Interviewer: The target is a MarR family winged helix-turn-helix transcriptional regulator from Actinomycetes.

Its sequence is: MTPEEDVLAAALLSLYDLTSRTTEAVSPTLDEHGLTLNTAYTLWAIAPDEPPPSMGVLAERTRCSPPNLTFLCDQLEARGLILRAVPASDRRQRVVKLTDAGRAARSAVVDVMLSRSPLRTLSRADLMELHRLLQSASDPEVPSSRRP

The starting design, a 75-residue minibinder, is: QSWLSSPEGIALQRRVARGMLRHLRRLHREGKVSDEDFERIKALVEEMYRKAGTREGFELFLEIFAELPYFEFNN

In silico complex, binder last:
Amino acid sequence: MTPEEDVLAAALLSLYDLTSRTTEAVSPTLDEHGLTLNTAYTLWAIAPDEPPPSMGVLAERTRCSPPNLTFLCDQLEARGLILRAVPASDRRQRVVKLTDAGRAARSAVVDVMLSRSPLRTLSRADLMELHRLLQSASDPEVPSSRRP
Amino acid sequence: QSWLSSPEGIALQRRVARGMLRHLRRLHREGKVSDEDFERIKALVEEMYRKAGTREGFELFLEIFAELPYFEFNN
Repeated sequence: MTPEEDVLAAALLSLYDLTSRTTEAVSPTLDEHGLTLNTAYTLWAIAPDEPPPSMGVLAERTRCSPPNLTFLCDQLEARGLILRAVPASDRRQRVVKLTDAGRAARSAVVDVMLSRSPLRTLSRADLMELHRLLQSASDPEVPSSRRP
Repeated sequence: QSWLSSPEGIALQRRVARGMLRHLRRLHREGKVSDEDFERIKALVEEMYRKAGTREGFELFLEIFAELPYFEFNN
């Protein structure tokens, strides 16, 4: 293994380890709300402080196929956590909206993630630098995605 | 020498392997992984643990890493 491959391997293992440990920390809270990791991830992708996303935008955010996203949204809607609507301002598209229960469930999961994540031990400055590096790596085609 | 073969690298690879086994067991309990796939992937994780510190062990990590998200998000 070259020195470059060795460093990349360390980074990949570290990223998996941190993600896995964070996911495990939230698992009991997911169970309390009748969520799987799939439906929780879909719920998290609906930001409560932004206009409700279209199904197309949500599919892009979650990297789900359209049929798989429809299946996940059906589960979330059946649990009363989301609803799908056609906005008066754009009647060509359905958007996905959080219900009050969906906002509460999403908030509970986010709170556990932030309180239990191994990343919480990093300083603010280190978290900002980590975020910058991860954004740079995750969107190699779109430099503007590096901006906060 | 290589970070993968260092004591720190071996420790991380073994911690990752234990985490992968816990992840696999959760997916199996949730019905997202068949008994056959469970035993197959479990054997890969165990071999990754034994080969921590080698290129072969890291290649097993990559193989398992590709499979677990598939079961999580497609079943």

How does it sit?

Designer: The binder's first and third helices lie against a target helix, around L13, Y16 and D17. Its opening loop meets target M1 and D6, while its far end reaches target L37 and N38. All structures and binding effects here are predictions and may be mistaken.

Interviewer: What happens with G19A in the binder's first helix and F58I in its third?

Designer: The pair is predicted to be harmless, with no real gain, so the starting design stays. A19, like glycine, only grazes the target. F58 rests against target M1, A9 and L13, whereas the smaller isoleucine keeps just M1, a loss this combination apparently tolerates.

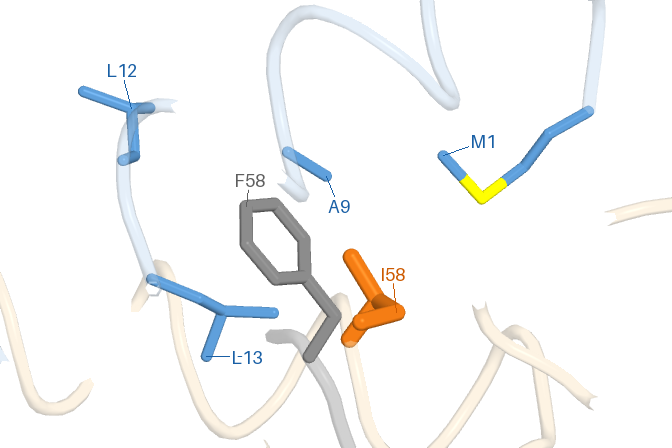
F58I beside target M1, A9, L12 and L13, with the old side chain gray, the new one orange and the target's residues blue. Only one of the repeated predictions is pictured each time, with dashes for its possible hydrogen bonds; the discussion ignores those that don't recur across predictions.

Interviewer: And L12N, in the first helix, with F58L?

Designer: Predicted binding is weaker, and both are dropped. Binder L12 lies across target L13, S14 and D17, but polar asparagine only brushes L13. L58 also lets go of target L13, so less cover for that hydrophobic residue may be the cost.

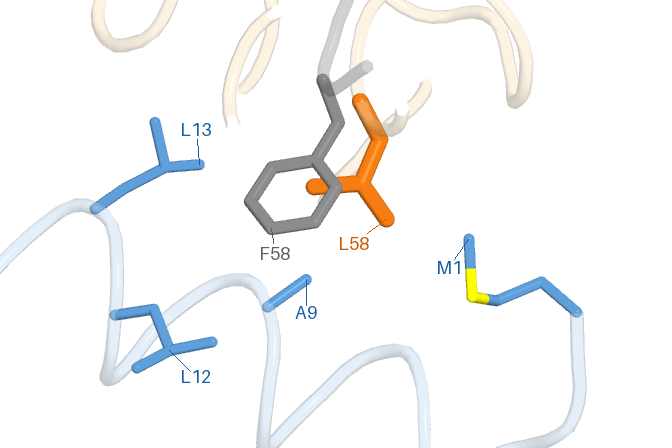
F58L near target M1, A9, L12 and L13.

Interviewer: What about H23N in the first helix, with F61L and F73N in the third?

Designer: The modelled interface deteriorates, so none is kept. Leucine at 61 holds target L13 but loses the ring's contact with target Y16. N23 gives up a faint touch on that tyrosine, and N73 leaves target N38. Any of these could contribute.

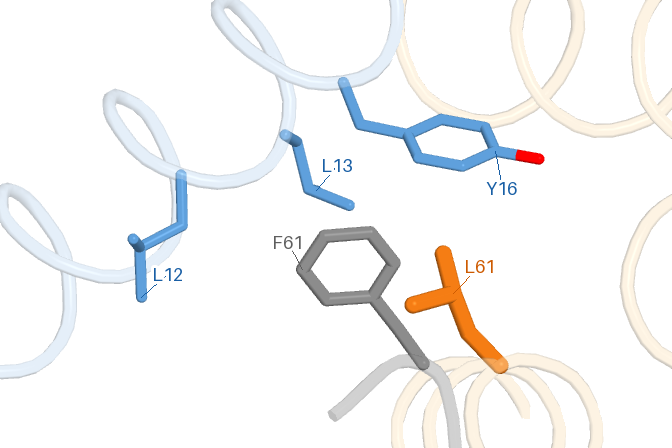
F61L with target L12, L13 and Y16.

Interviewer: How do F61M, L68Q and F73Y fare, all in the third helix?

Designer: This version is less likely to bind, by the model, and is set aside. M61 keeps target L13 but loses Y16, and Q68 no longer grazes that tyrosine. Y73 moves from target N38 to Y16 and T19, which seems not to compensate.

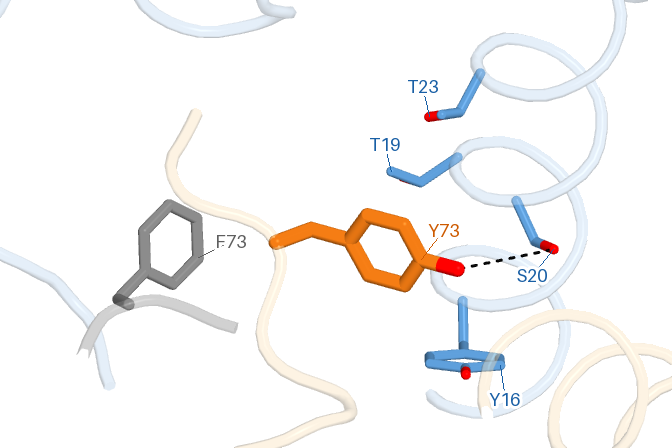
F73Y near target Y16, T19, S20 and T23, with the old binder laid onto the new pose.

Interviewer: Suppose M20F, in the first helix, joins F65E and F73N?

Designer: Predicted binding is about the same, and the starting design stands. Positions 20 and 65 both still lean on target Y16, even with a charged glutamate at 65. N73 again loses target N38, so that contact looks dispensable here.

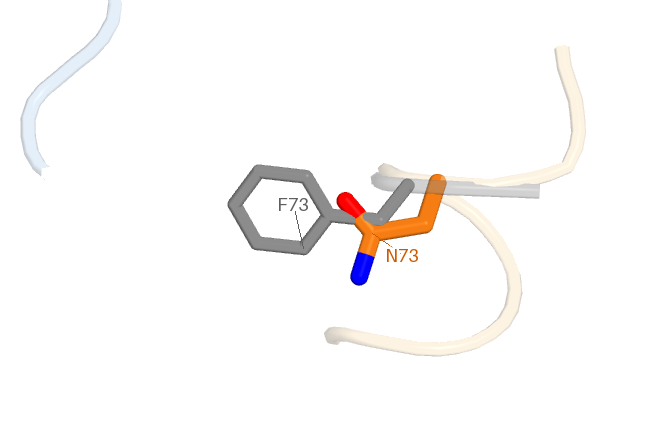
F73N, with the old binder laid onto the new pose and no target residue close enough to draw.

Interviewer: What of L4V in the opening loop, with L12F and R15K in the first helix?

Designer: The modelled interface improves, making this the best design so far. V4 loses target A9 but keeps M1 and a backbone hydrogen bond to D6. K15 preserves the salt bridge to target D17. F12 meets the same target residues as leucine, L13, S14 and D17, and its broad ring may cover them better, though the replacements can't be credited separately. Binder H23 also gains a hydrogen bond to target Y16.

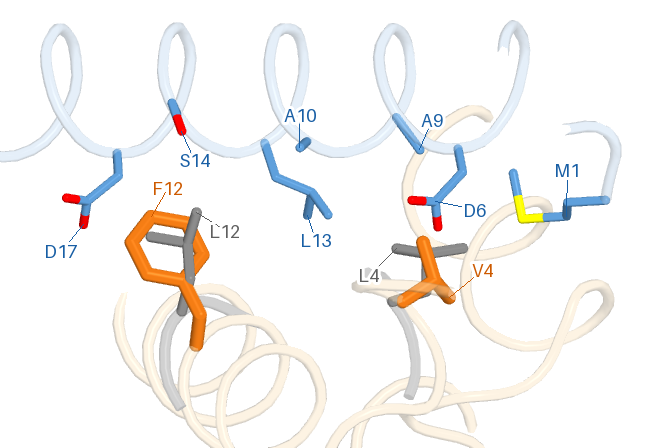
L12F and L4V with target M1, D6, A9, A10, L13, S14 and D17.

Interviewer: From there, what do F12K and E30D do in the first helix?

Designer: They are predicted to diminish binding and are discarded. K12 forms a salt bridge with target D17 but abandons L13 and S14, suggesting that a charge pair is a poor trade for the ring's packing. D30 loses only a marginal contact with target T36.

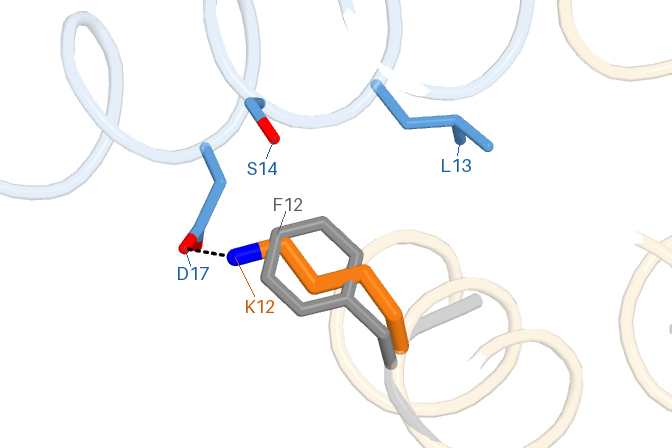
F12K beside target L13, S14 and D17.

Interviewer: And H23Q, F58I and F65L together?

Designer: They leave predicted binding roughly unchanged, so the best design so far stays. Glutamine preserves histidine's hydrogen bond to target Y16, and L65 still nestles against that ring. I58 retains target M1 and A9 while losing L13.

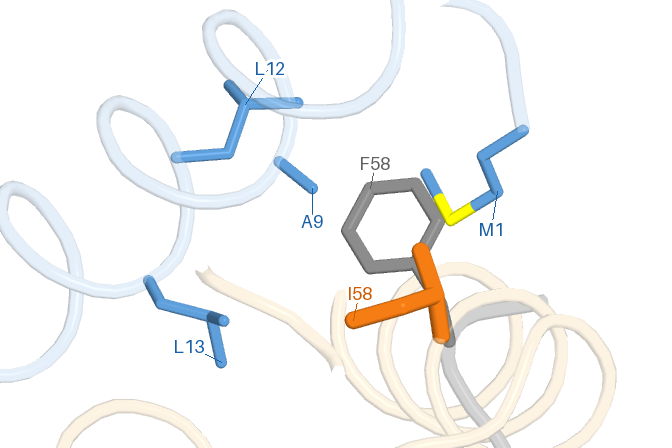
F58I among target M1, A9, L12 and L13.

Interviewer: What follows from R22M in the first helix, with F61Q and E72N in the third?

Designer: The design is far less likely to bind, by the model, and all three are rejected. Beforehand, R22 pairs with target E24, F61 sits against target L12, L13 and Y16, and E72 meets target L37 and N38. Afterwards, the binder's placement is too uncertain to read contacts. Losing a salt bridge while putting a polar group in a hydrophobic patch is a plausible cause.

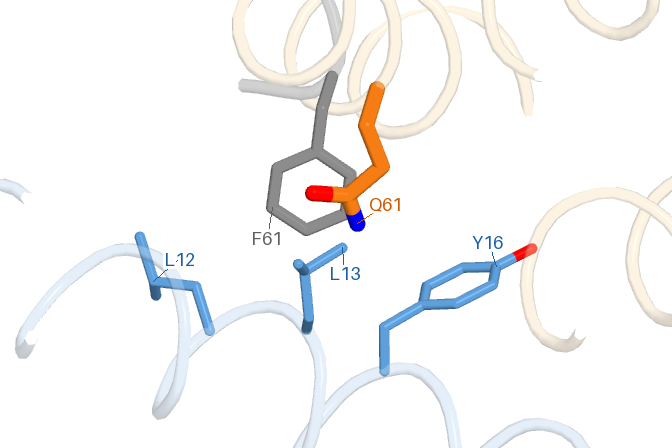
F61Q with target L12, L13 and Y16.

Interviewer: How about W3K in the opening loop, plus M20F and R22W?

Designer: Predicted binding is much weaker, and nothing carries forward. K3 keeps the backbone hydrogen bond to target D6 but loses tryptophan's packing against A10 and L13. W22 touches target E24 without pairing with its charge. F20 stays on target Y16, as in an earlier neutral trial, so the other two replacements are likelier causes.

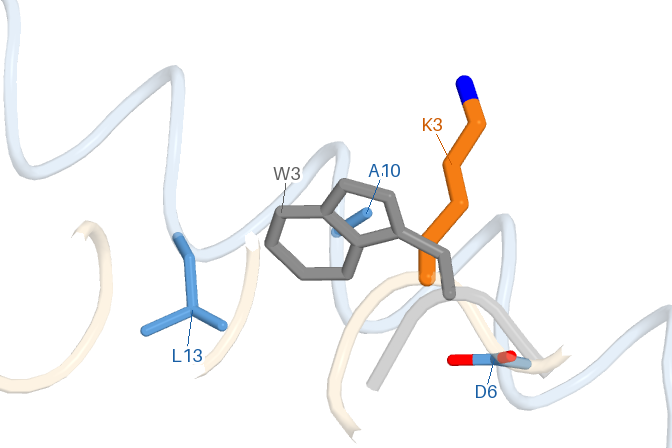
W3K near target D6, A10 and L13.

Interviewer: What do F58L and L68V give?

Designer: The pair is predicted to be harmful and is not adopted. L58 keeps target M1 and A9 but loses L13, and V68 loses a light touch on target Y16. Isoleucine at 58 has those same contacts in a neutral trial, so they don't fully explain this result.

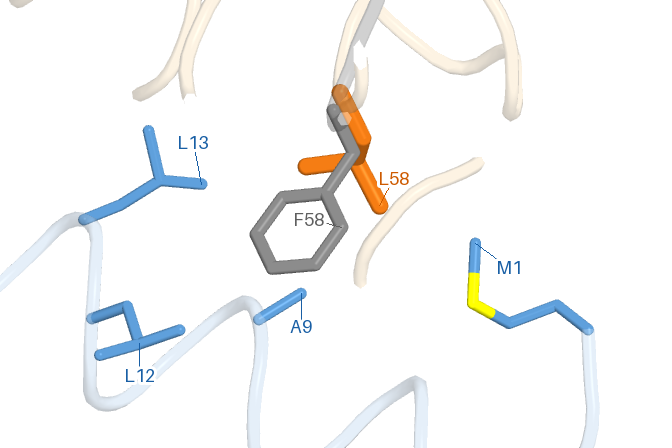
F58L beside target M1, A9, L12 and L13.

Interviewer: And G19A combined with H23Q and F58I?

Designer: This set is predicted to boost binding and becomes the best design so far. Where glycine only skims the target, A19 makes a backbone hydrogen bond to target Y16. Q23 also bonds to that tyrosine, and I58 holds target M1 and A9 without L13. Alanine may steady the helix, but the neutral trial with H23Q and F58I also carries F65L, so alanine's share is uncertain.

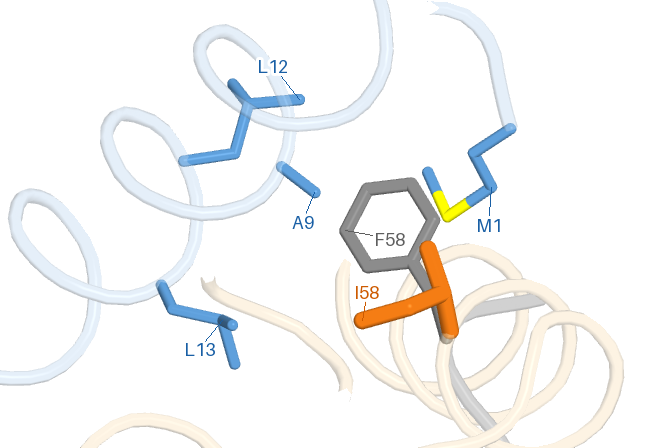
F58I next to target M1, A9, L12 and L13.

Interviewer: What if F12L and A19G restore two starting residues?

Designer: The modelled interface deteriorates, so F12 and A19 stay. Leucine keeps target L13 and D17 but misses S14, and glycine loses the hydrogen bond to target Y16. A smaller packing surface, a more flexible helix, or both could be responsible.

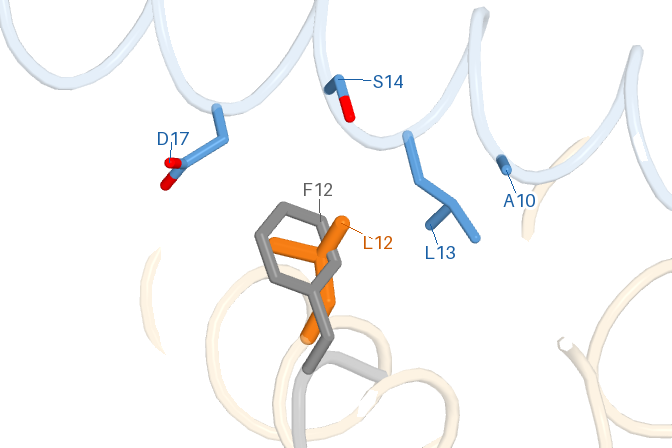
F12L with target A10, L13, S14 and D17.

Interviewer: How does R26G, in the first helix, fare with F73H?

Designer: Predicted binding is weaker, and neither is retained. F73 here lies against target L37 and N38 and makes a backbone hydrogen bond to target N68. Histidine holds none of these, and binder E72 also detaches. G26 loses only a slight contact with target T23, but glycine may loosen the helix.

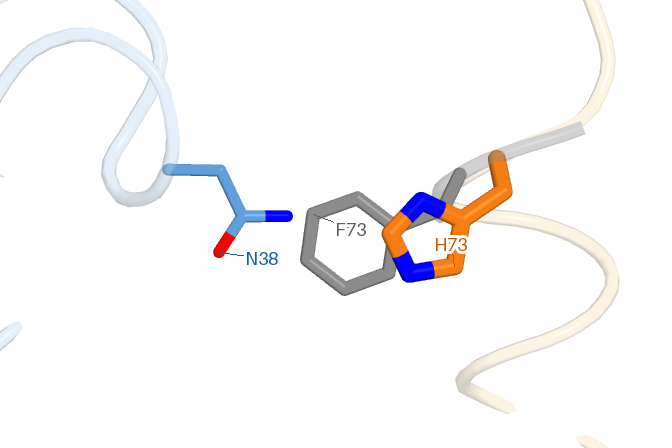
F73H near target N38, with the old binder laid onto the new pose.

Interviewer: What about K32A, in a binder loop, and P69N in the third helix?

Designer: The result is more likely to bind, by the model, and takes over as the best design so far. The contacts don't explain why. A32 loses lysine's faint touch on target T36, and position 69 has no lasting contact either way. The backbone hydrogen bonds from binder A19 and M20 to target Y16 even disappear.

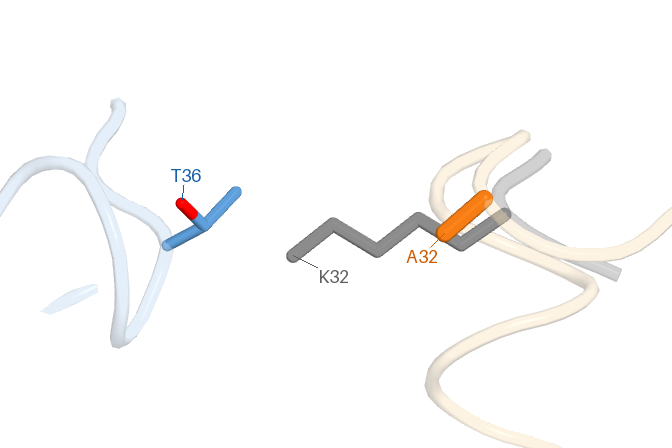
K32A beside target T36.

Interviewer: And F12V, A19V and R22M, all in the first helix?

Designer: The modelled interface deteriorates sharply, and they are left out. Small valine at 12 loses target L13, S14 and D17. V19 presses against target Y16, which alanine only brushes, and M22 touches target E24 without a salt bridge. Lost packing and charge pairing probably matter, though valine also suits helices less than alanine.

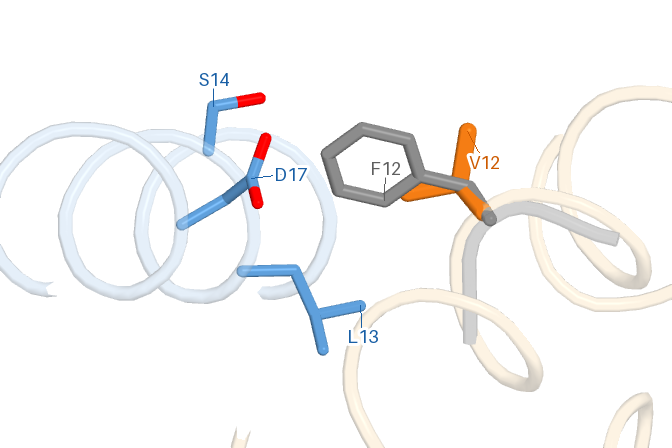
F12V with target L13, S14 and D17.

Interviewer: Which design comes out best overall?

Designer: The one carrying L4V, L12F, R15K, G19A, H23Q, K32A, F58I and P69N. Its predicted binding is far stronger than the starting design's, and its interface is modelled with confidence.

Its sequence is: QSWVSSPEGIAFQRKVARAMLRQLRRLHREGAVSDEDFERIKALVEEMYRKAGTREGIELFLEIFAELNYFEFNN

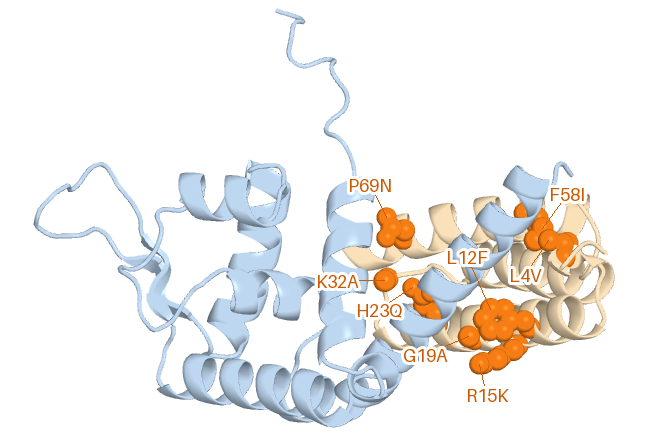
The whole final complex, with the target pale blue, the binder pale orange and side chains that differ from the start as orange spheres.

Interviewer: What does this target want from a binder?

Designer: The predictions favor hydrophobic cover for target L13 and Y16, supplied by binder W3, F12, V16, M20 and F61, with F65 at a more tolerant position. Binder V4 and I58 cover target M1, and the opening loop hydrogen bonds to target D6. They also favor positive side chains facing the target's acids: binder K15 at D17, R22 at E24 and R55 at E5. Alanine suits binder position 19, and a hydrogen bond partner for target Y16 suits 23.

Since the replacements come in groups, the cautions are inferences. The predictions argue against small or polar residues at binder position 12, losing the rings at 3 or 61, and leucine at 58. Above all they favor keeping R22, because every trial that replaces it brings a large drop in predicted binding.